Designing a nanobody against a YafO family toxin

The target is a type II toxin-antitoxin system YafO family toxin from Pseudomonas.

Target sequence: MTKPSIDRSPVFDAAWTRSDQRLRSFLDSLVDAFATYVQQGDHDHFGRDEPLEWPSSARAAALKHIHIIPVDPDLNPRFFKSWKLKQPFRRTSDRMLIYVKDDRGNYCLLAYLHDDAHTLLNKASLVGQLADLAEEWFWQNESFPMS

Starting nanobody: QVQLQESGGGLVAAGGSLRLSCAASGNISNILIMGWYRQAPGKERELVASIPNSGYINYADSVKGRFTISRDNAKNTVYLAMASLKPEDTAVYYCAARDRLSEDYPRRRRGPPLYWGQGTQVTVSS

This is the structural model for those sequences.
Amino acid sequence: MTKPSIDRSPVFDAAWTRSDQRLRSFLDSLVDAFATYVQQGDHDHFGRDEPLEWPSSARAAALKHIHIIPVDPDLNPRFFKSWKLKQPFRRTSDRMLIYVKDDRGNYCLLAYLHDDAHTLLNKASLVGQLADLAEEWFWQNESFPMS
Amino acid sequence: QVQLQESGGGLVAAGGSLRLSCAASGNISNILIMGWYRQAPGKERELVASIPNSGYINYADSVKGRFTISRDNAKNTVYLAMASLKPEDTAVYYCAARDRLSEDYPRRRRGPPLYWGQGTQVTVSS
Repeated sequence: MTKPSIDRSPVFDAAWTRSDQRLRSFLDSLVDAFATYVQQGDHDHFGRDEPLEWPSSARAAALKHIHIIPVDPDLNPRFFKSWKLKQPFRRTSDRMLIYVKDDRGNYCLLAYLHDDAHTLLNKASLVGQLADLAEEWFWQNESFPMS
Repeated sequence: QVQLQESGGGLVAAGGSLRLSCAASGNISNILIMGWYRQAPGKERELVASIPNSGYINYADSVKGRFTISRDNAKNTVYLAMASLKPEDTAVYYCAARDRLSEDYPRRRRGPPLYWGQGTQVTVSS
């Protein structure tokens, strides 16, 4: 069995390109952490992982959002300890990755939402654009969403 | 339903150019992505180029730098400009389109239909 790939959408890549070196390094580490999360079922930097059910295009493309620890854990060891003690379902923040999984076992990171995730996810046009990006990725891979 | 009509194929010498057109008609409001496939004799059909609504175009490696896909939204038409043609580009070229997934796809576990044109022959001589 081949190792699953973690692809990145043009929107994710554009955010990476516009970022300074510190944020680029963070995003690179986040991709690595996500790879660990999907292989092992957990990662200490991630929390609640749930489907997006609205708008209807998000449900159709099986978009998911996963919460990220909202602080640098190396600089905030007390917060990180408290975060890790919570069950993953209870680890919530306004910092998220939006992603999909296809029926071939591969993943695409669609967008990173920095500290304004709940406000952005209330915008149907933005979430609809993320759903369209997911469907374009499925087309390119000749695959379908897996929830 | 969606109908796709290709045109512009033909016989061309190696190094030459052709421009394929694909006009979409019918119930086209839900089309998310259009593209071109090709099938050479004895080979599997392969993706050549796609142009999604987002504008993030994709090309097969074998055609990068030589082929250009574009769209005229007013005419609901997608084009494939082919330059520096090689004998190995000889194939039947098919226009394809795919609707956006339905709201209940995850529950039903069925994908939307992929629409196909009739195909247009491209033959590159010598």

All structures and outcomes here are computed predictions, so experiments might show something different.

Q: With the starting nanobody as the template, what does R100K/S102D in CDR3 do?

A: The candidate ranks lower. It keeps one positive charge and adds a negative one, but neither design has a reliable placement on the target, so contacts cannot explain the drop.

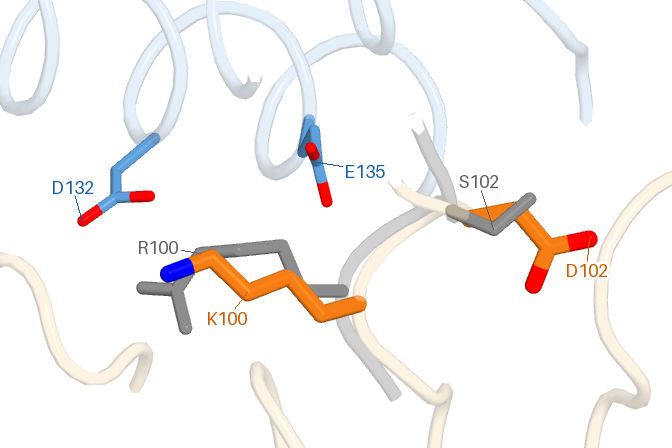
R100K/S102D near target D132 and E135, with old side chains gray, new ones orange and target residues blue. Throughout, dashed lines are the polar contacts of just the one model drawn; only those that persist from model to model count as bonds in the text.

Q: How does S54Y/Y105R/R107I, spanning CDR2 and CDR3, compare?

A: It ranks far higher and becomes the template. The binder now adopts a defined pose, with Y54 against target Q129, D132 and L133 and its backbone hydrogen-bonded to target E136. Binder I107 meets target F138 and P145, while R105 only grazes target A60. The aromatic ring and the isoleucine plausibly cover nonpolar surface better than serine and arginine, though no substitution is tested alone.

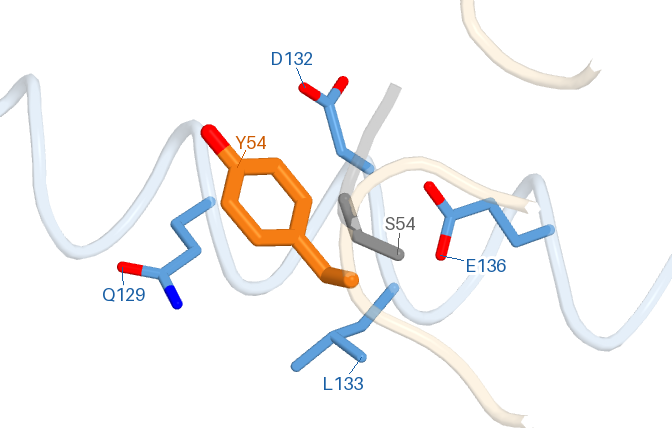
S54Y with target Q129, D132, L133 and E136.

Q: What comes of P106R in CDR3?

A: The ranking is about level, and the template stays. Neither proline nor arginine holds a lasting contact with the target here.

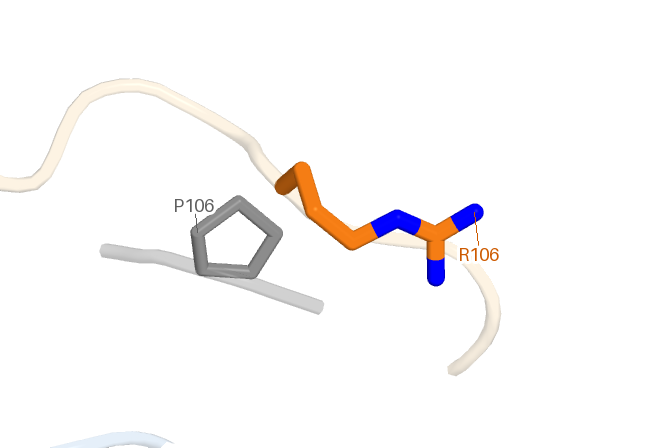
P106R, with no target residue close enough to draw.

Q: And I51T in CDR2?

A: This candidate ranks far lower. Neither side chain steadily touches the target, yet binder I33 and S50 both lose contact with target Q140. The isoleucine may support the loop from within, a job that suits the smaller, polar threonine poorly.

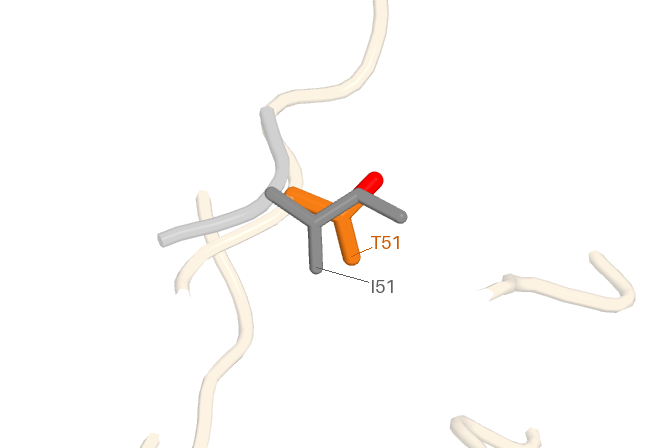
I51T, with no target residue in drawing range.

Q: What happens when CDR2 and CDR3 change together in Y56F/P106R?

A: The pair ranks far lower and has no dependable pose. In the template, Y56 lies against target S9 and P10, hydrogen-bonds to D13, and bonds through its backbone to Q140. Since P106R alone is neutral, the likely cause is losing the hydroxyl that engages target D13.

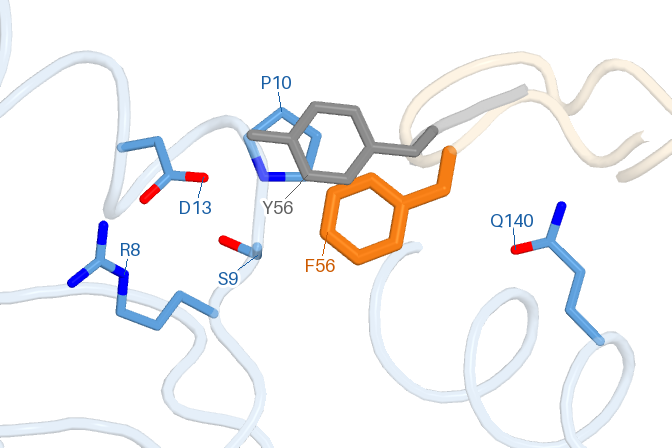
Y56F laid onto the template's pose, near target S9, P10, D13 and Q140.

Q: How does S50V/P52H/Y54T, all in CDR2, fare?

A: It ranks far lower and cannot be placed with confidence. The template's S50 hydrogen-bonds to target Q140, P52 rests on target E136, and Y54 covers target Q129, D132 and L133. Valine lacks the hydroxyl, histidine is bulkier than proline, and threonine has no ring, so any of them could be responsible.

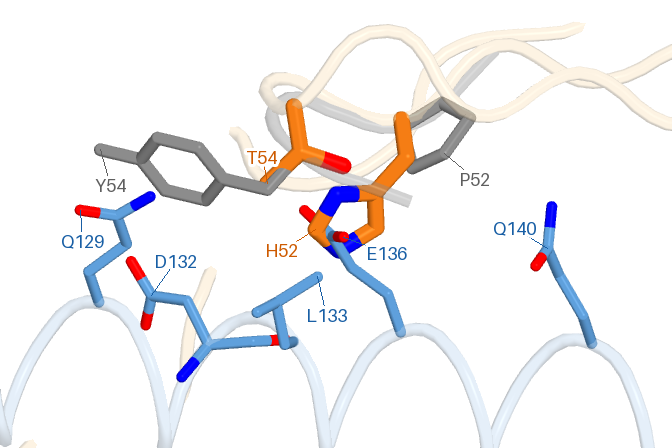
P52H/Y54T laid onto the template's pose, near target Q129, D132, L133 and E136.

Q: Where does Y56H/R108T/G111D, in CDR2 and CDR3, land?

A: Lower than the template. Binder H56 keeps the bonds to target D13 and Q140 but loses S9. In CDR3, T108 only brushes target F144, where arginine had packed, and D111 loses glycine's backbone bond to target W139. Binder P113 also leaves W139. Reduced cover of these aromatic residues may contribute, but the effects cannot be separated.

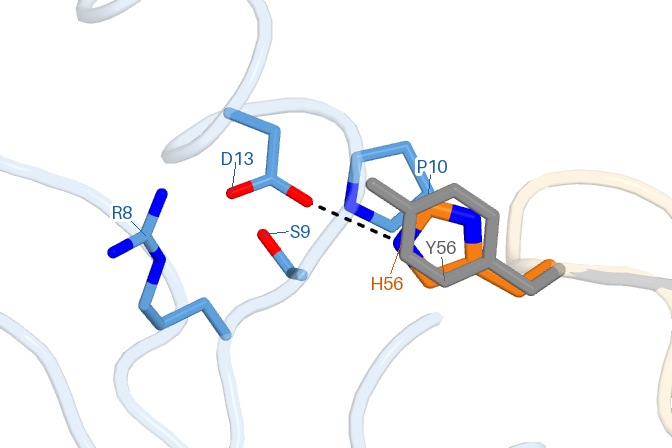
Y56H with target R8, S9, P10 and D13.

Q: What does L32N do in CDR1?

A: It ranks far lower, with no reliable pose. The binder's leucine lies across target D132, E135 and E136. Although these are acidic, their carbon stems offer packing surface that probably suits leucine better than polar asparagine.

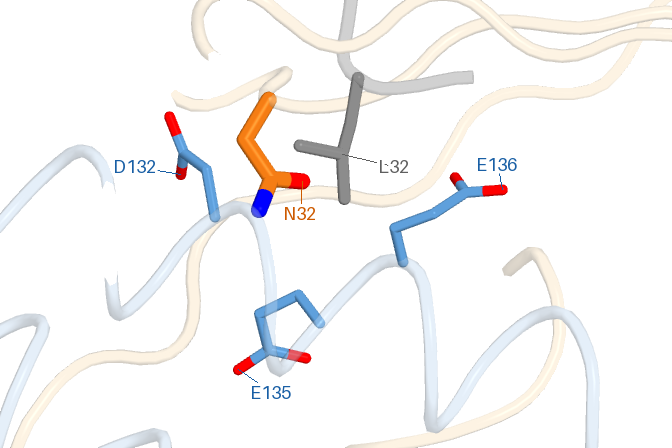
L32N with target D132, E135 and E136.

Q: What about the adjacent CDR3 substitutions R105N/P106R?

A: The candidate ranks higher and is the new template. Where proline had no steady contact, R106 hydrogen-bonds to the backbone of target R59 and lies against A60 and P145. Binder position 105 trades a glancing touch on target A60 for one on F144, and framework L47 gains target W139. Because P106R alone is neutral, R105N appears to matter, perhaps by removing a neighboring positive charge and letting R106 settle.

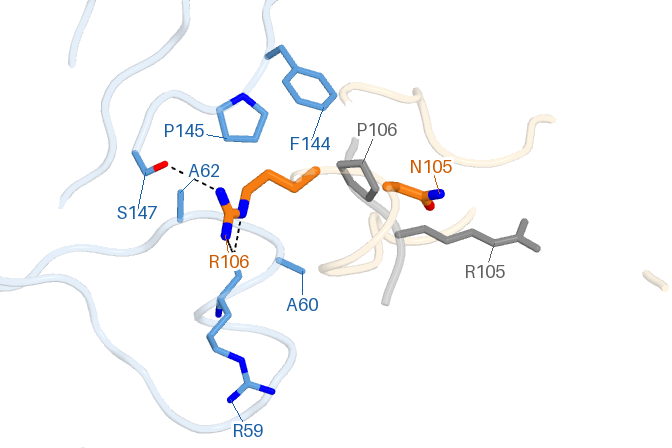
R105N/P106R with target R59, A60, F144 and P145.

Q: How does Y54K/G55P/R110Y, in CDR2 and CDR3, perform?

A: It ranks far lower, and the pose shifts. None of the new residues holds the target, so Y54's packing, the backbone bonds from binder 54 and 55 to target E136, and R110's light touch on target F144 disappear. Binder Y56 loses target D13 too. Binder R108 gains a salt bridge to target D103 but sits near the like-charged target R104. Disruption of CDR2 is a plausible cause, especially as proline has no backbone NH to donate.

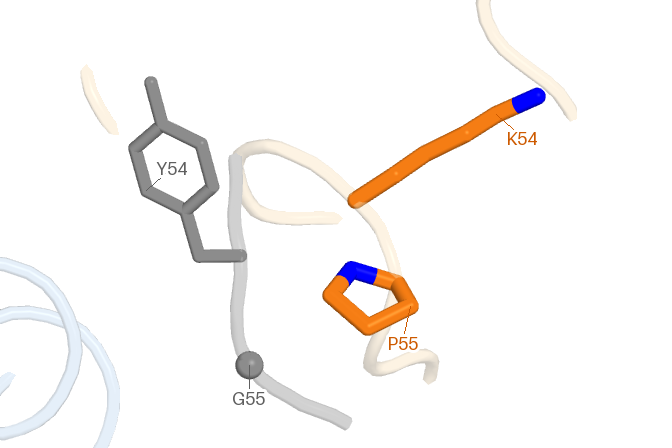
Y54K/G55P with the old binder laid onto the new pose and no target residue close enough to draw.

Q: What follows from G55S/R109L/R110Q in the same loops?

A: A far lower ranking. Binder S55 keeps the backbone bond to target E136 and adds another hydrogen bond, while Q110 sits more firmly on target F144. However, L109 gives up arginine's salt bridge to target D103 and most of its contact with F144, and binder L47 leaves target W139. These losses may outweigh the gains, though no single substitution can be blamed.

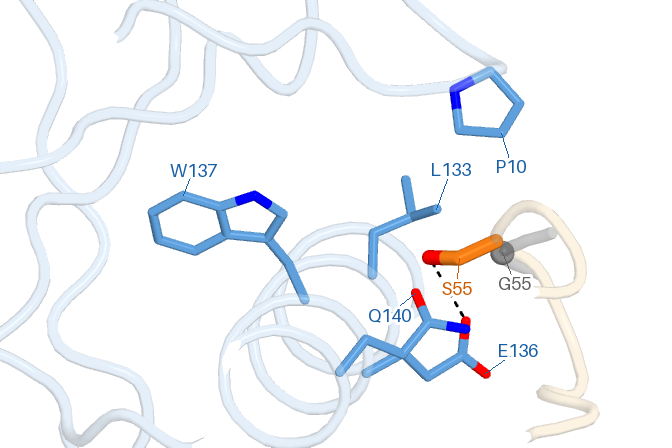
G55S with target P10, L133, E136, W137 and Q140.

Q: What is the effect of G111K in CDR3?

A: It ranks higher and is carried forward as the template. Glycine only skims target F144, whereas lysine packs against it, presumably laying its long carbon chain on the ring. The gain comes even though binder Y56 loses its backbone bond to target Q140.

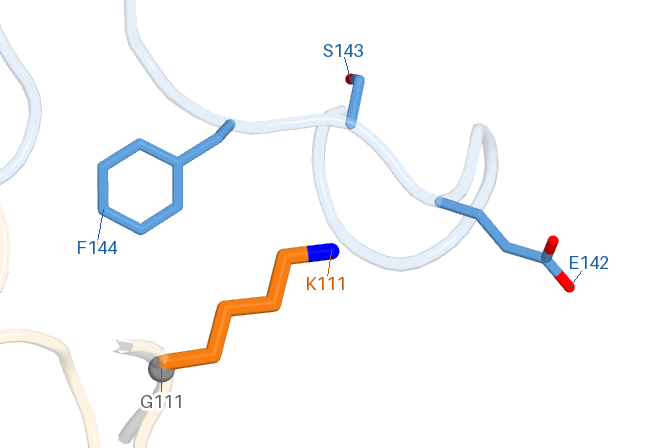
G111K with target E142, S143 and F144.

Q: How does P52I/Y56F in CDR2 compare?

A: This pair ranks far lower. Binder I52 keeps target E136 and adds D132, but F56 moves from target P10 and D13 to V11, Q129 and L133. Binder L32 and N53 lose contacts with target E136, suggesting a wider rearrangement that new contacts from binder Y37 and S50 do not offset.

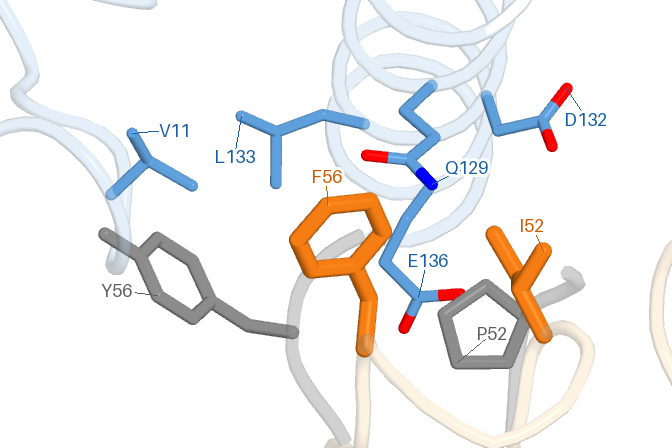
P52I/Y56F with the old binder laid onto the new pose, near target V11, Q129, D132, L133 and E136.

Q: And Y56F by itself?

A: It ranks far lower, and the pose becomes uncertain. Only a hydroxyl is removed, which supports the inference that its hydrogen bond to target D13 helps anchor CDR2.

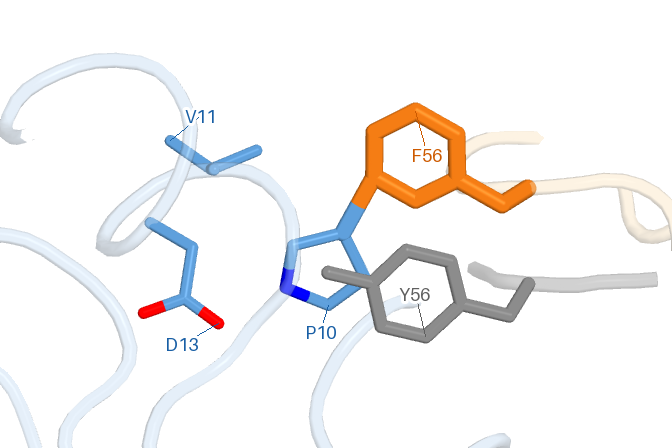
Y56F with target P10, V11 and D13.

Q: What does L101I do in CDR3?

A: The candidate ranks far lower. Isoleucine retains leucine's backbone bond to target E135 and its packing with E135 and P145, and even adds A60 and F144. The contacts do not explain this result, although branching nearer the backbone might strain the loop.

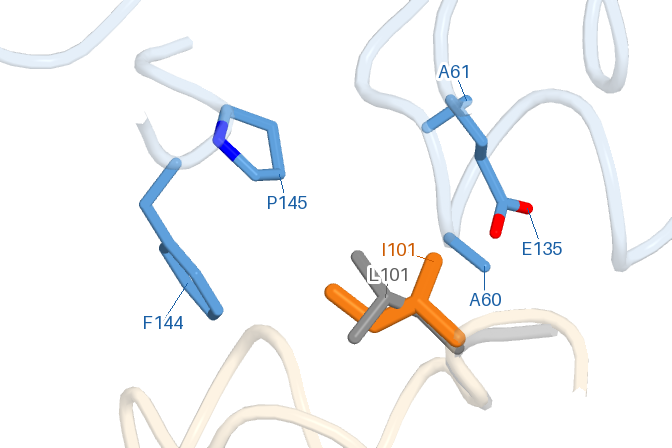
L101I with target A60, E135, F144 and P145.

Q: How does L32K in CDR1 fare?

A: It ranks far lower. Lysine forms a salt bridge with target D132 but loses leucine's contact with E136, and binder I33, P52 and N53 lose contacts with target W139, E136 and D132, respectively. As with L32N, a nonpolar fit seems to matter more than polar pairing.

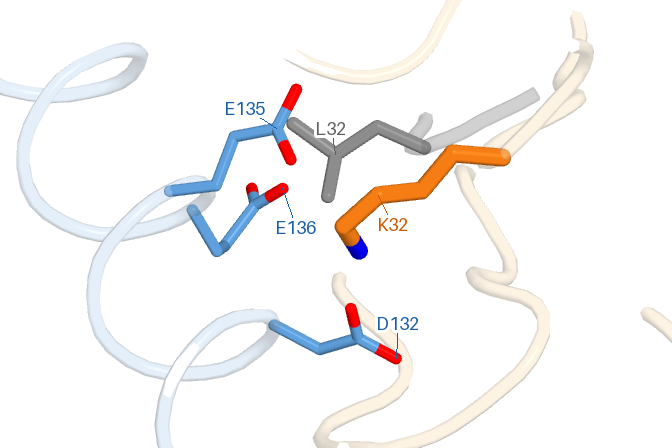
L32K with target D132, E135 and E136.

Q: What results from P52G in CDR2?

A: It ranks lower. Glycine scarcely reaches target E136, where proline had rested. Binder S50 and Y56 gain contacts, but N53 loses its bond to target D132 and G55 its backbone bond to target E136. Proline's rigidity probably keeps those groups aligned.

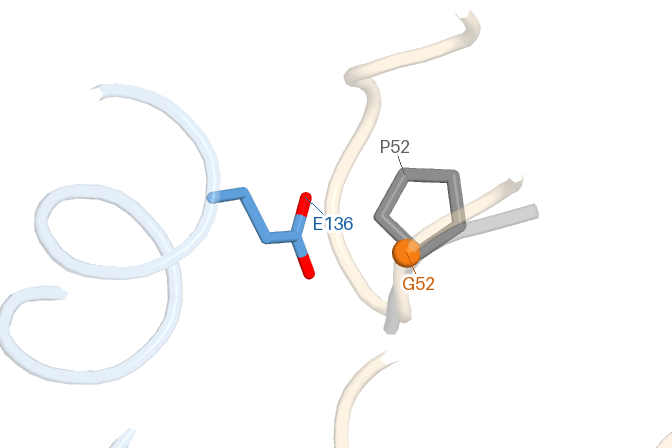
P52G with target E136.

The best design overall carries S54Y/Y105N/P106R/R107I/G111K relative to the start. It ranks far higher than the starting nanobody and has a confidently predicted interface.

Final sequence: QVQLQESGGGLVAAGGSLRLSCAASGNISNILIMGWYRQAPGKERELVASIPNYGYINYADSVKGRFTISRDNAKNTVYLAMASLKPEDTAVYYCAARDRLSEDNRIRRRKPPLYWGQGTQVTVSS

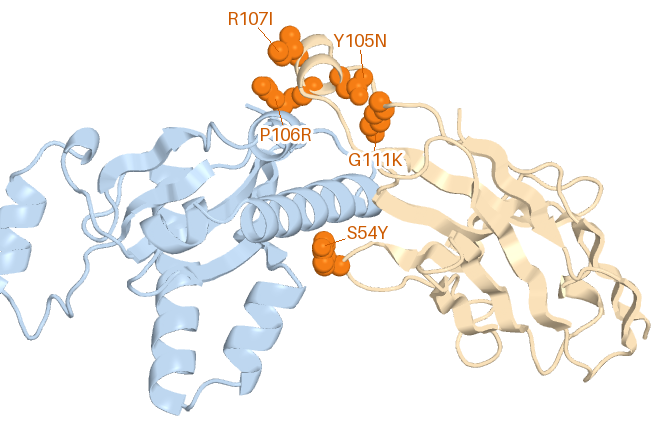
The final complex, with the target pale blue, the binder pale orange and side chains that differ from the start as orange spheres.

The predictions favor a binder that covers the target's helical surface from Q129 to W139. That calls for leucine at binder position 32, proline at 52 and tyrosine at 54, with the backbone of 53 to 55 bonding to target E136. Binder Y56 supplies a hydroxyl for target D13, while I33 and L47 give target W139 nonpolar partners.

In CDR3, they favor leucine at 101 against target E135 and P145, arginine at 106 (alongside N105) reaching the backbone of target R59, and lysine at 111 on target F144. Binder R100, E103 and R109 pair with the opposite charges of target D132, R59 and D103, respectively. The predictions disfavor polar residues at binder position 32, threonine at 51, glycine at 52, phenylalanine at 56 and isoleucine at 101, even where the substitution looks conservative or adds a contact.